The binder covered a largely helical surface of an HPr domain-containing protein from Desulfobulbus sp., where hydrophobic side chains lay among polar and charged ones. All structures and effects on binding described here were computed, not measured.

Target sequence: MSVESLECRVNNPKGIHCRVATRIAEIVSSHDSQVQIAGSEKSADCASILDILSLALTRNSRVVFTADGRDAAVVLDALQSLLAKTEDP

Starting binder sequence: SEEEEEEEEEEEEAAVFKKLSKKARVKMQRAFADAIDEELEDASPKEFAKYVKKFRKKFIKAIRQGREGKFEEAIDEVIEKIIEAVEEMMEQ

Predicted structure:
């Protein structure tokens, strides 16, 4: 079974702060895929708001989402749309 | 050592979360993050991550205490304990 990946840039001026991290976890929790987010040094399970926040990702960080599941492409598209926005969700 | 302590905390956290529904996990983690955010105002991601790490042990303790009651009815009580723990730590 192949794993799907997608590179995104963090466009929110405050980076991946509480609202963004919460929305990432909510999106992933509502889908049937396991998703990880990787920064330059560390990765985190996207089901964990606290682990996402611990990555300390700032504006313009490049991240890679890796999704494994039956709706991997759908969840990655939703996450890309989320990170593309500059406004808080 | 710090590495052994972090590994023990991660194992305890995983065990606590394994017994929770996905909805409860998100709600409790959101409450913890919101409590820190409310106390810090305009913290950078790096500053925020430091406080998450500092308070994580008390967060897990609050969840464990909440599990002794019915979880659906106790979520608000756990959230209150999380908020109180963050406020107490910030006053120090």
């Amino acid at each position: 079974m192949s794993v799907e990946s997608l590179e995104c840039r963090v466009n929110n001026p405050k980076g991946i702060h509480c609202r963004v991290a919460t929305r990432i976890a909510e999106i992933v929790s509502s889908h049937d895929s396991q998703v990880q987010i990787a920064g330059s040094e560390k990765s985190a399970d996207c089901a964990s708001i606290l682990d996402i926040l611990s990555l300390a990702l700032t504006r313009n960080s490049r991240v890679v989402f890796t999704a494994d599941g039956r709706d991997a492409a759908v969840v990655l598209d939703a996450l890309q749309s989320l990170l593309a926005k500059t406004e808080d969700p | 050592s710090e590495e052994e302590e972090e590994e023990e905390e991660e194992e305890e956290e995983a065990a606590v979360f394994k017994k929770l529904s996905k909805k409860a996990r998100v709600k409790m983690q959101r409450a913890f993050a919101d409590a820190i955010d409310e106390e810090l105002e305009d913290a950078s991601p790096k500053e925020f991550a430091k406080y998450v790490k500092k308070f994580r042990k008390k967060f897990i303790k609050a969840i464990r205490q909440g599990r002794e009651g019915k979880f659906e009815e106790a979520i608000d009580e756990v959230i209150e304990k999380i908020i109180e723990a963050v406020e107490e730590m910030m006053e120090q």

The starting binder, the first incumbent, met the target mainly through its second and third helices. Residues below are the binder's unless assigned to the target.

The first variant combined Lys46Arg and Ala49Glu in helix 3, where Lys46 grazed target Ala56 and Ala49 rested on target Ser54. Predicted binding deteriorated sharply, and no reliable complex emerged. A larger, charged residue at 49 may have fitted poorly, although the two changes were not separated.

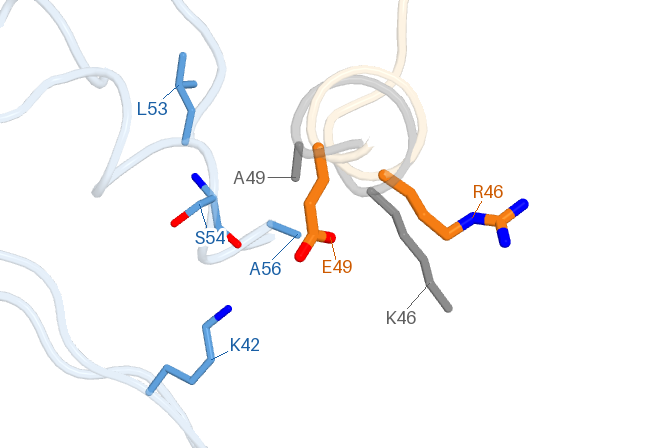
Ala49Glu and Lys46Arg near target Leu53, Ser54 and Ala56, with old side chains gray, new ones orange and target residues blue. Each close-up shows one of several predicted models, with close polar atoms joined by dashes; the text follows the consensus of the predictions, so the two can differ.

Arg30Lys, Pro45Val and Met89Leu came next. Arg30 touched target Thr22 and formed a salt bridge with target Glu26, Pro45 lay on target Ala56, Leu57 and Thr58, and Met89 had no stable contact. Introducing these changes raised predicted affinity, and all were retained. Lys30 kept only the threonine contact, and Gln29 lost a hydrogen bond to target Ser48. Val45 reached target Gly15, His17, Ala56 and Thr58, perhaps helping by spanning both loops.

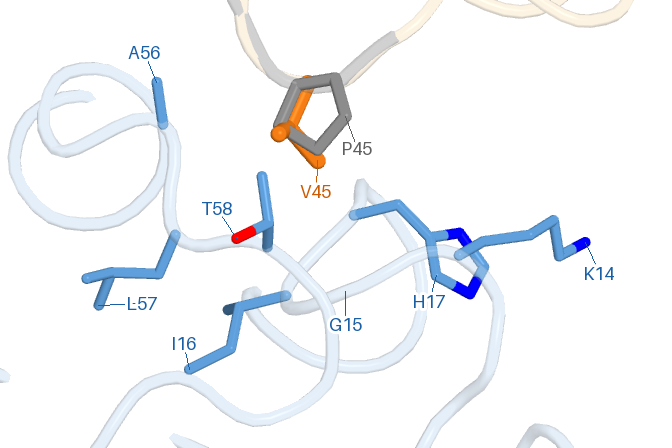
Pro45Val beside target Gly15, His17, Ala56 and Thr58.

Gln29Phe, Ala33Leu and Phe48Leu altered the center of the interface. Gln29 hydrogen-bonded to the backbone of target Ile49 and Leu50, Ala33 grazed target Cys18, Ile49 and Leu53, and Phe48 contacted target Leu53. The variant was predicted to bind much less tightly and could not be placed with confidence. Phenylalanine's inability to form those hydrogen bonds offered one explanation.

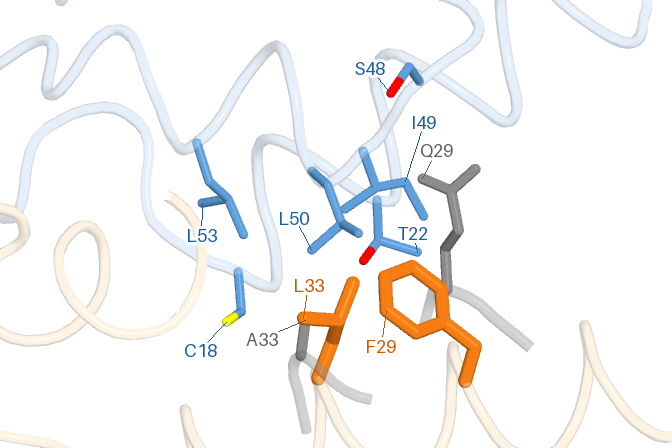
Gln29Phe and Ala33Leu near target Cys18, Ile49, Leu50 and Leu53.

Gln29His, Phe32Val and Val45Ala replaced the same glutamine, a phenylalanine lying on target Leu50, and the loop-spanning valine. Modelled affinity appeared far lower. His29 kept only the backbone bond to target Ile49, Val32 still touched target Leu50, and Ala45 lost target His17 and Thr58. New contacts, including a salt bridge from Asp37 to target Arg19, apparently did not compensate.

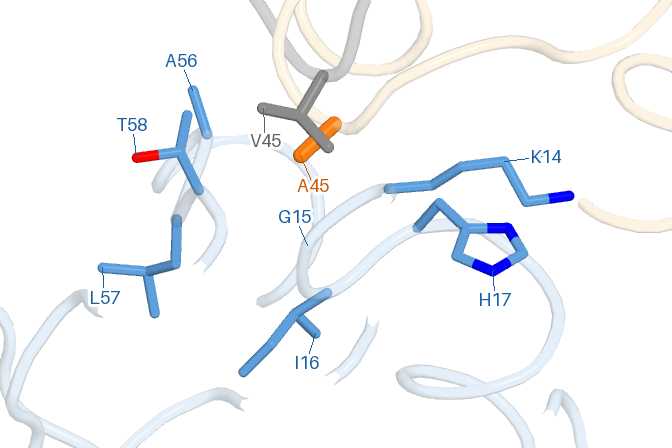
Val45Ala beside target Lys14, Gly15, His17, Ala56 and Thr58.

Gln29Ala was combined with Asp37Glu and Phe59Tyr, whose original residues contacted target Cys18 and Leu50, respectively. Of the two designs, the incumbent was by far the better predicted binder. The variant had no dependable binding mode, plausibly because alanine lacked glutamine's hydrogen-bonding amide.

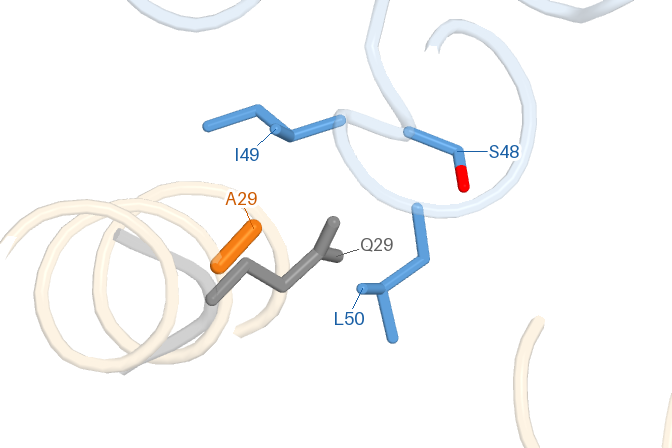
Gln29Ala beside target Ser48, Ile49 and Leu50.

Lys18Ala, Ala33Val and Lys61Glu changed two lysines without lasting contacts and the alanine that grazed the target. Applied to the incumbent, they favored computed binding and were carried forward. Val33 now packed against target Cys18, Ile49 and Leu53, although Ala49 and Val52 lost contacts. A small branched side chain probably filled this hydrophobic patch better, but its contribution was not isolated.

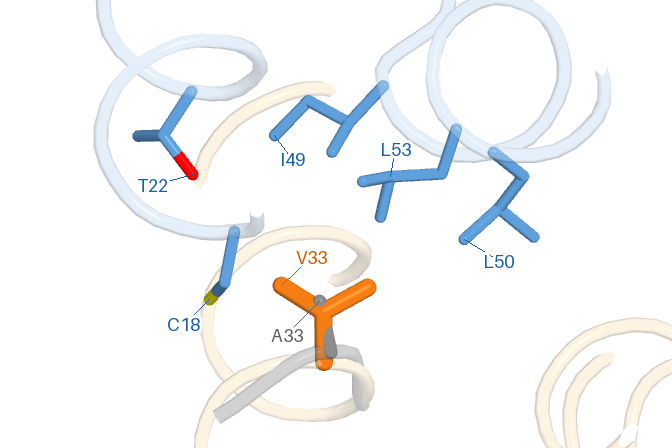
Ala33Val among target Cys18, Ile49 and Leu53.

Asp37Glu was then paired with Ala62Val; Asp37 touched target Cys18, whereas Ala62 had no regular partner. Predicted binding improved, making this the incumbent. Glu37 kept the cysteine contact and Phe48 gained one, suggesting closer seating there. The earlier setback involving Asp37Glu therefore probably arose from its companion changes.

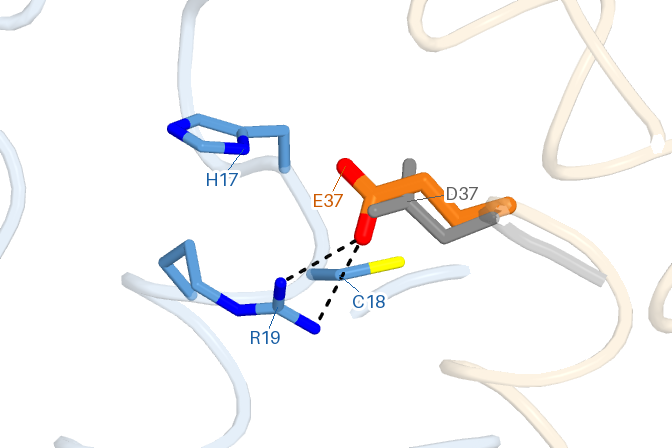
Asp37Glu near target His17, Cys18 and Arg19.

Leu40Phe, Phe55Leu and Glu87Leu involved no residue in sustained contact with the target. Introducing them greatly lowered predicted affinity. The new residues also stayed clear, but Val33 lost target Leu53 while Lys22 and Val26 gained contacts. Altered packing within the binder may have shifted its helices.

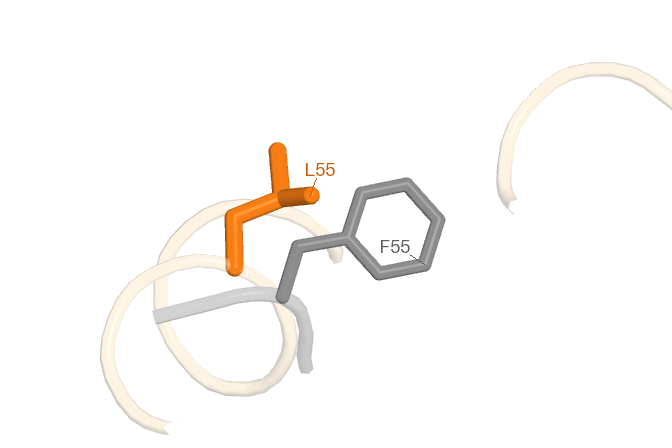
Phe55Leu, with no target residue close enough to draw.

Lys22Ser, Phe32Tyr and Arg56Ala were tested together. Lys22 hydrogen-bonded to the backbone of target Ser29, Phe32 and Arg56 both lay against target Leu50, and Arg56 formed a salt bridge with target Asp51. The variant probably bound much less tightly, according to the prediction, which gave no convincing complex. Removing the charge pair and placing a hydroxyl near the leucine could both have contributed.

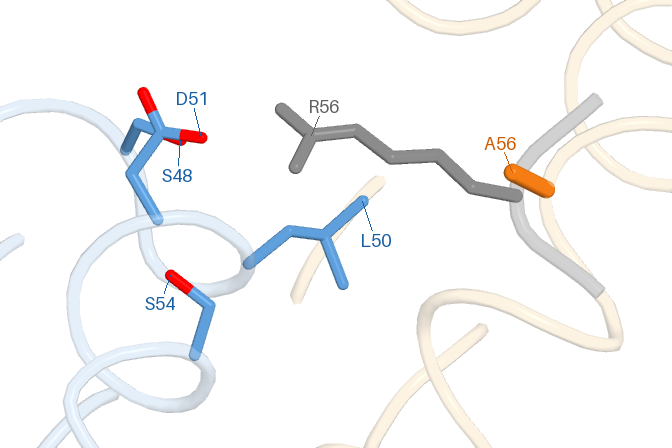
Arg56Ala near target Leu50, Asp51 and Ser54.

Lys70Pro, in a loop, accompanied Ile79Gly and Glu80Arg in helix 4; none of these positions engaged the target consistently. Computed affinity appeared higher, and all three were kept. The new residues made no stable target contacts either, so the interface did not explain the gain.

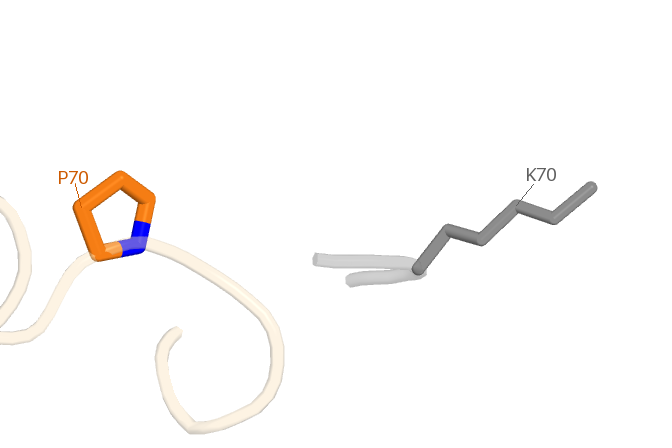
Lys70Pro, with the old binder laid onto the new pose and no target residue close enough to draw.

Lys23Met, Lys30Arg and Lys46Tyr replaced lysines that touched target Ser30, touched target Thr22 and grazed target Ala56, respectively. The incumbent was the better predicted binder by a wide margin. Met23 lost its contact, Tyr46 remained marginal, and Arg30 restored the salt bridge to target Glu26. Regaining that charge pair was thus no guarantee of better predicted binding.

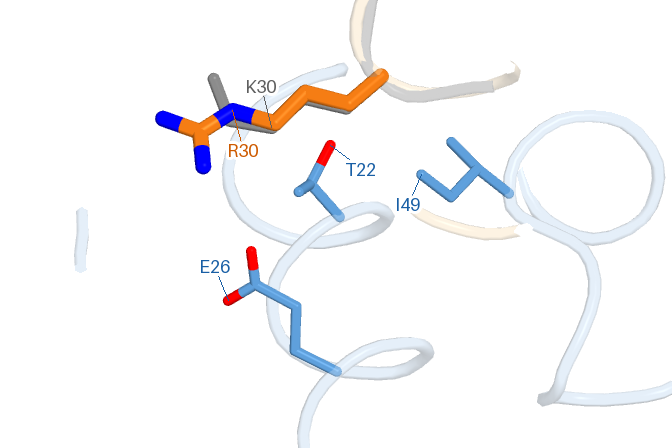
Lys30Arg near target Thr22, Glu26 and Ile49.

Gln29Leu, Lys30Asn and Phe32Tyr changed the backbone-binding glutamine and its neighbors on target Thr22 and Leu50. Together they strongly disfavored modelled binding, leaving the placement uncertain. Leucine resembles glutamine in size but has no amide, which again pointed toward the hydrogen bonds.

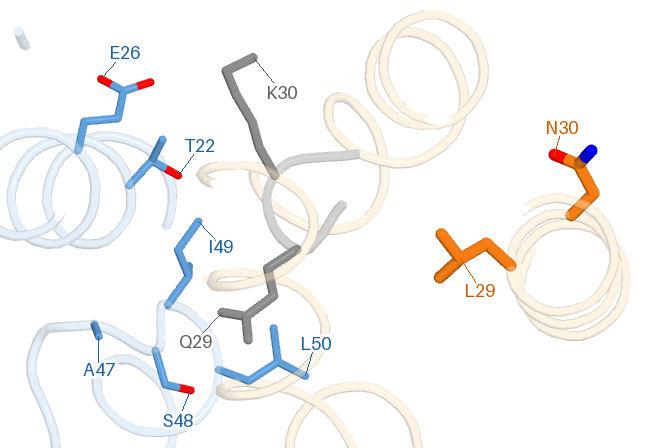
Gln29Leu and Lys30Asn near target Thr22, Ile49 and Leu50, with the variant laid onto the earlier design's pose.

Lys22Arg, Glu37Asn and Val45Ile followed. Lys22 now touched target Ser29 and bonded to the backbone of target His31, Glu37 contacted target Cys18, and Val45 lay on target His17, Ala56 and Thr58. Predicted binding deteriorated markedly. Arg22 bonded to the backbone of target Val28, His31 and Ser33, and Asn37 kept its contact, but Ile45 retained only target Ala56. Like alanine, isoleucine may have matched the loops less well than valine.

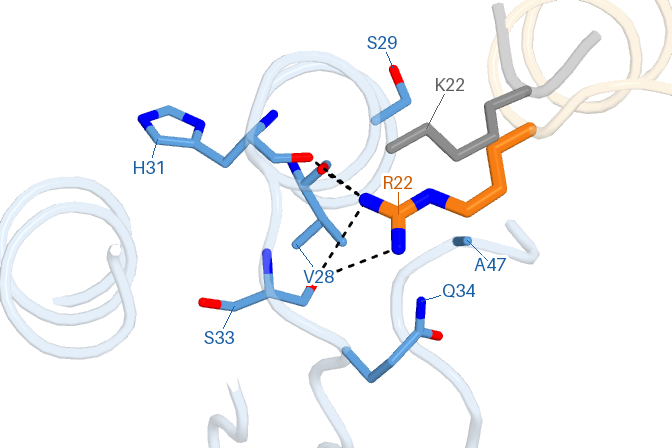
Lys22Arg near target Val28, Ser29, His31, Ser33 and Ala47.

Glu8Arg, at a position without target contacts, was paired with Gln29Ala, which replaced the residue lying on target Ser48, Ile49 and Leu50. Introducing the pair greatly lowered computed affinity. Ala29 touched only target Ile49 and made neither backbone bond. Since Arg8 remained away from the target, this was the clearest, though not isolated, evidence for the glutamine's importance.

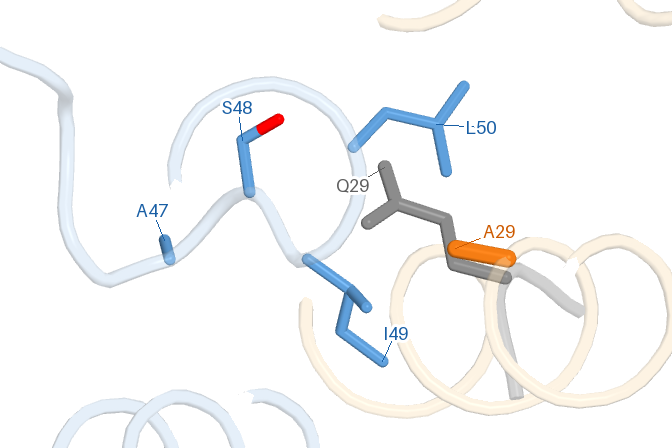
Gln29Ala near target Ala47, Ser48, Ile49 and Leu50.

Glu6Met, Val86Ile and Met90Leu altered positions in helices 1 and 4 that had no persistent target partners. The variant was predicted to bind about as tightly, and the incumbent stood. The replacements likewise remained outside the interface.

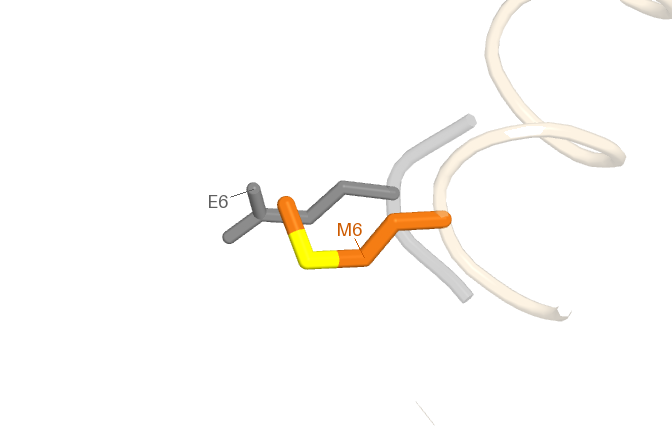
Glu6Met, with no target residue close enough to draw.

Asp42Lys, in a loop, and Glu87Leu removed two acidic residues lacking steady contacts. Modelled affinity appeared much lower. Neither replacement engaged the target, yet Val33 lost target Ile49 and Leu53, Val45 lost target His17, and Lys22 gained contacts. This resembled the earlier Glu87Leu variant and suggested an indirect shift of the binder.

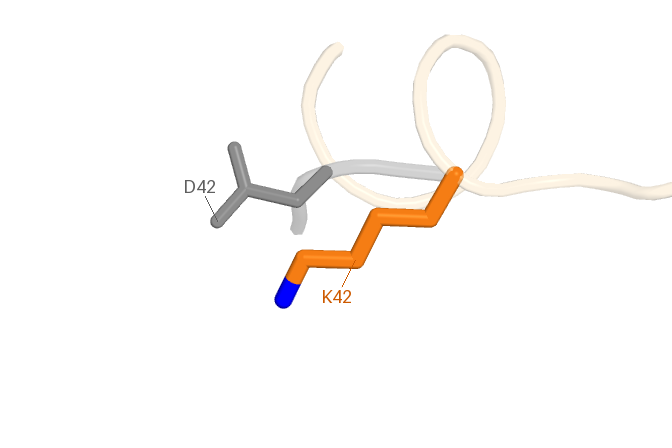
Asp42Lys, with the old binder laid onto the new pose and no target residue close enough to draw.

Phe32Met and Arg56Val changed two residues flanking target Leu50, the latter also paired with target Asp51. The incumbent was much the better predicted binder, and the variant found no trustworthy placement. Losing the aromatic ring, the salt bridge or both may have been responsible.

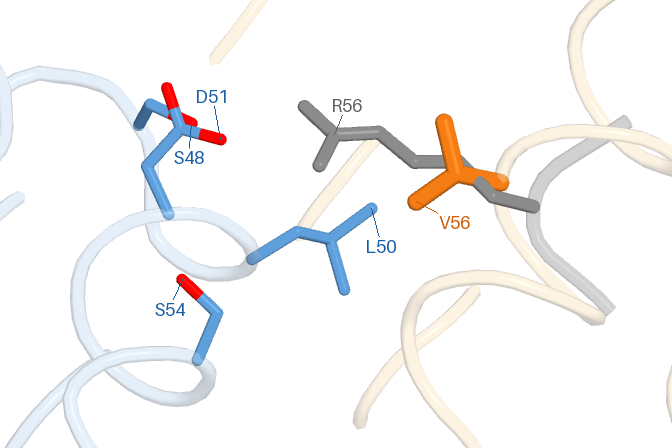
Arg56Val near target Leu50, Asp51 and Ser54.

The best design overall carried Lys18Ala, Arg30Lys, Ala33Val, Asp37Glu, Pro45Val, Lys61Glu, Ala62Val, Lys70Pro, Ile79Gly, Glu80Arg and Met89Leu. It was predicted to bind far better than the starting binder, with a confidently modelled interface.

Final binder sequence: SEEEEEEEEEEEEAAVFAKLSKKARVKMQKAFVDAIEEELEDASVKEFAKYVKKFRKKFIEVIRQGREGPFEEAIDEVGRKIIEAVEELMEQ

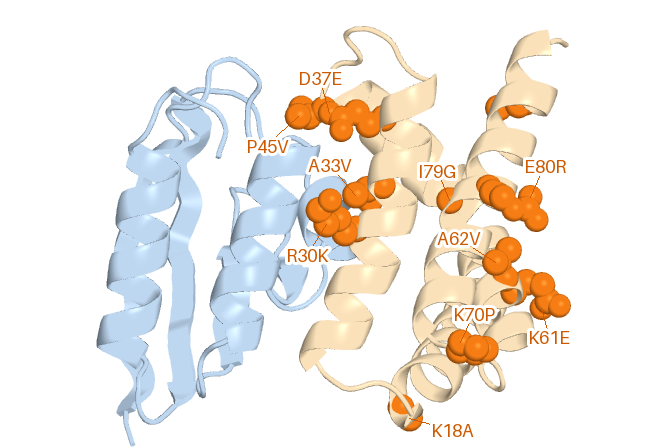
The whole final complex, with the target pale blue, the binder pale orange and side chains differing from the start shown as orange spheres.

Although changes were always tested in groups, the predictions favored glutamine at 29, bonded to the backbone of target Ile49 and Leu50. They favored surrounding target Leu50 with Phe32, Val52, Phe59 and Arg56, whose positive charge also met target Asp51. Valine suited position 33, against target Cys18, Ile49 and Leu53, and position 45, across target His17, Ala56 and Thr58. Glu37 and Phe48 completed the cover of target Cys18, while Val26 and lysines 22, 23 and 30 lined the same target helix and its end. The predictions argued against replacing Gln29, Phe32 or Arg56, against alanine or isoleucine at 45, and against trading packing at 33 and 45 for extra hydrogen bonds at the rim, including through remote changes such as those accompanying and including Glu87Leu.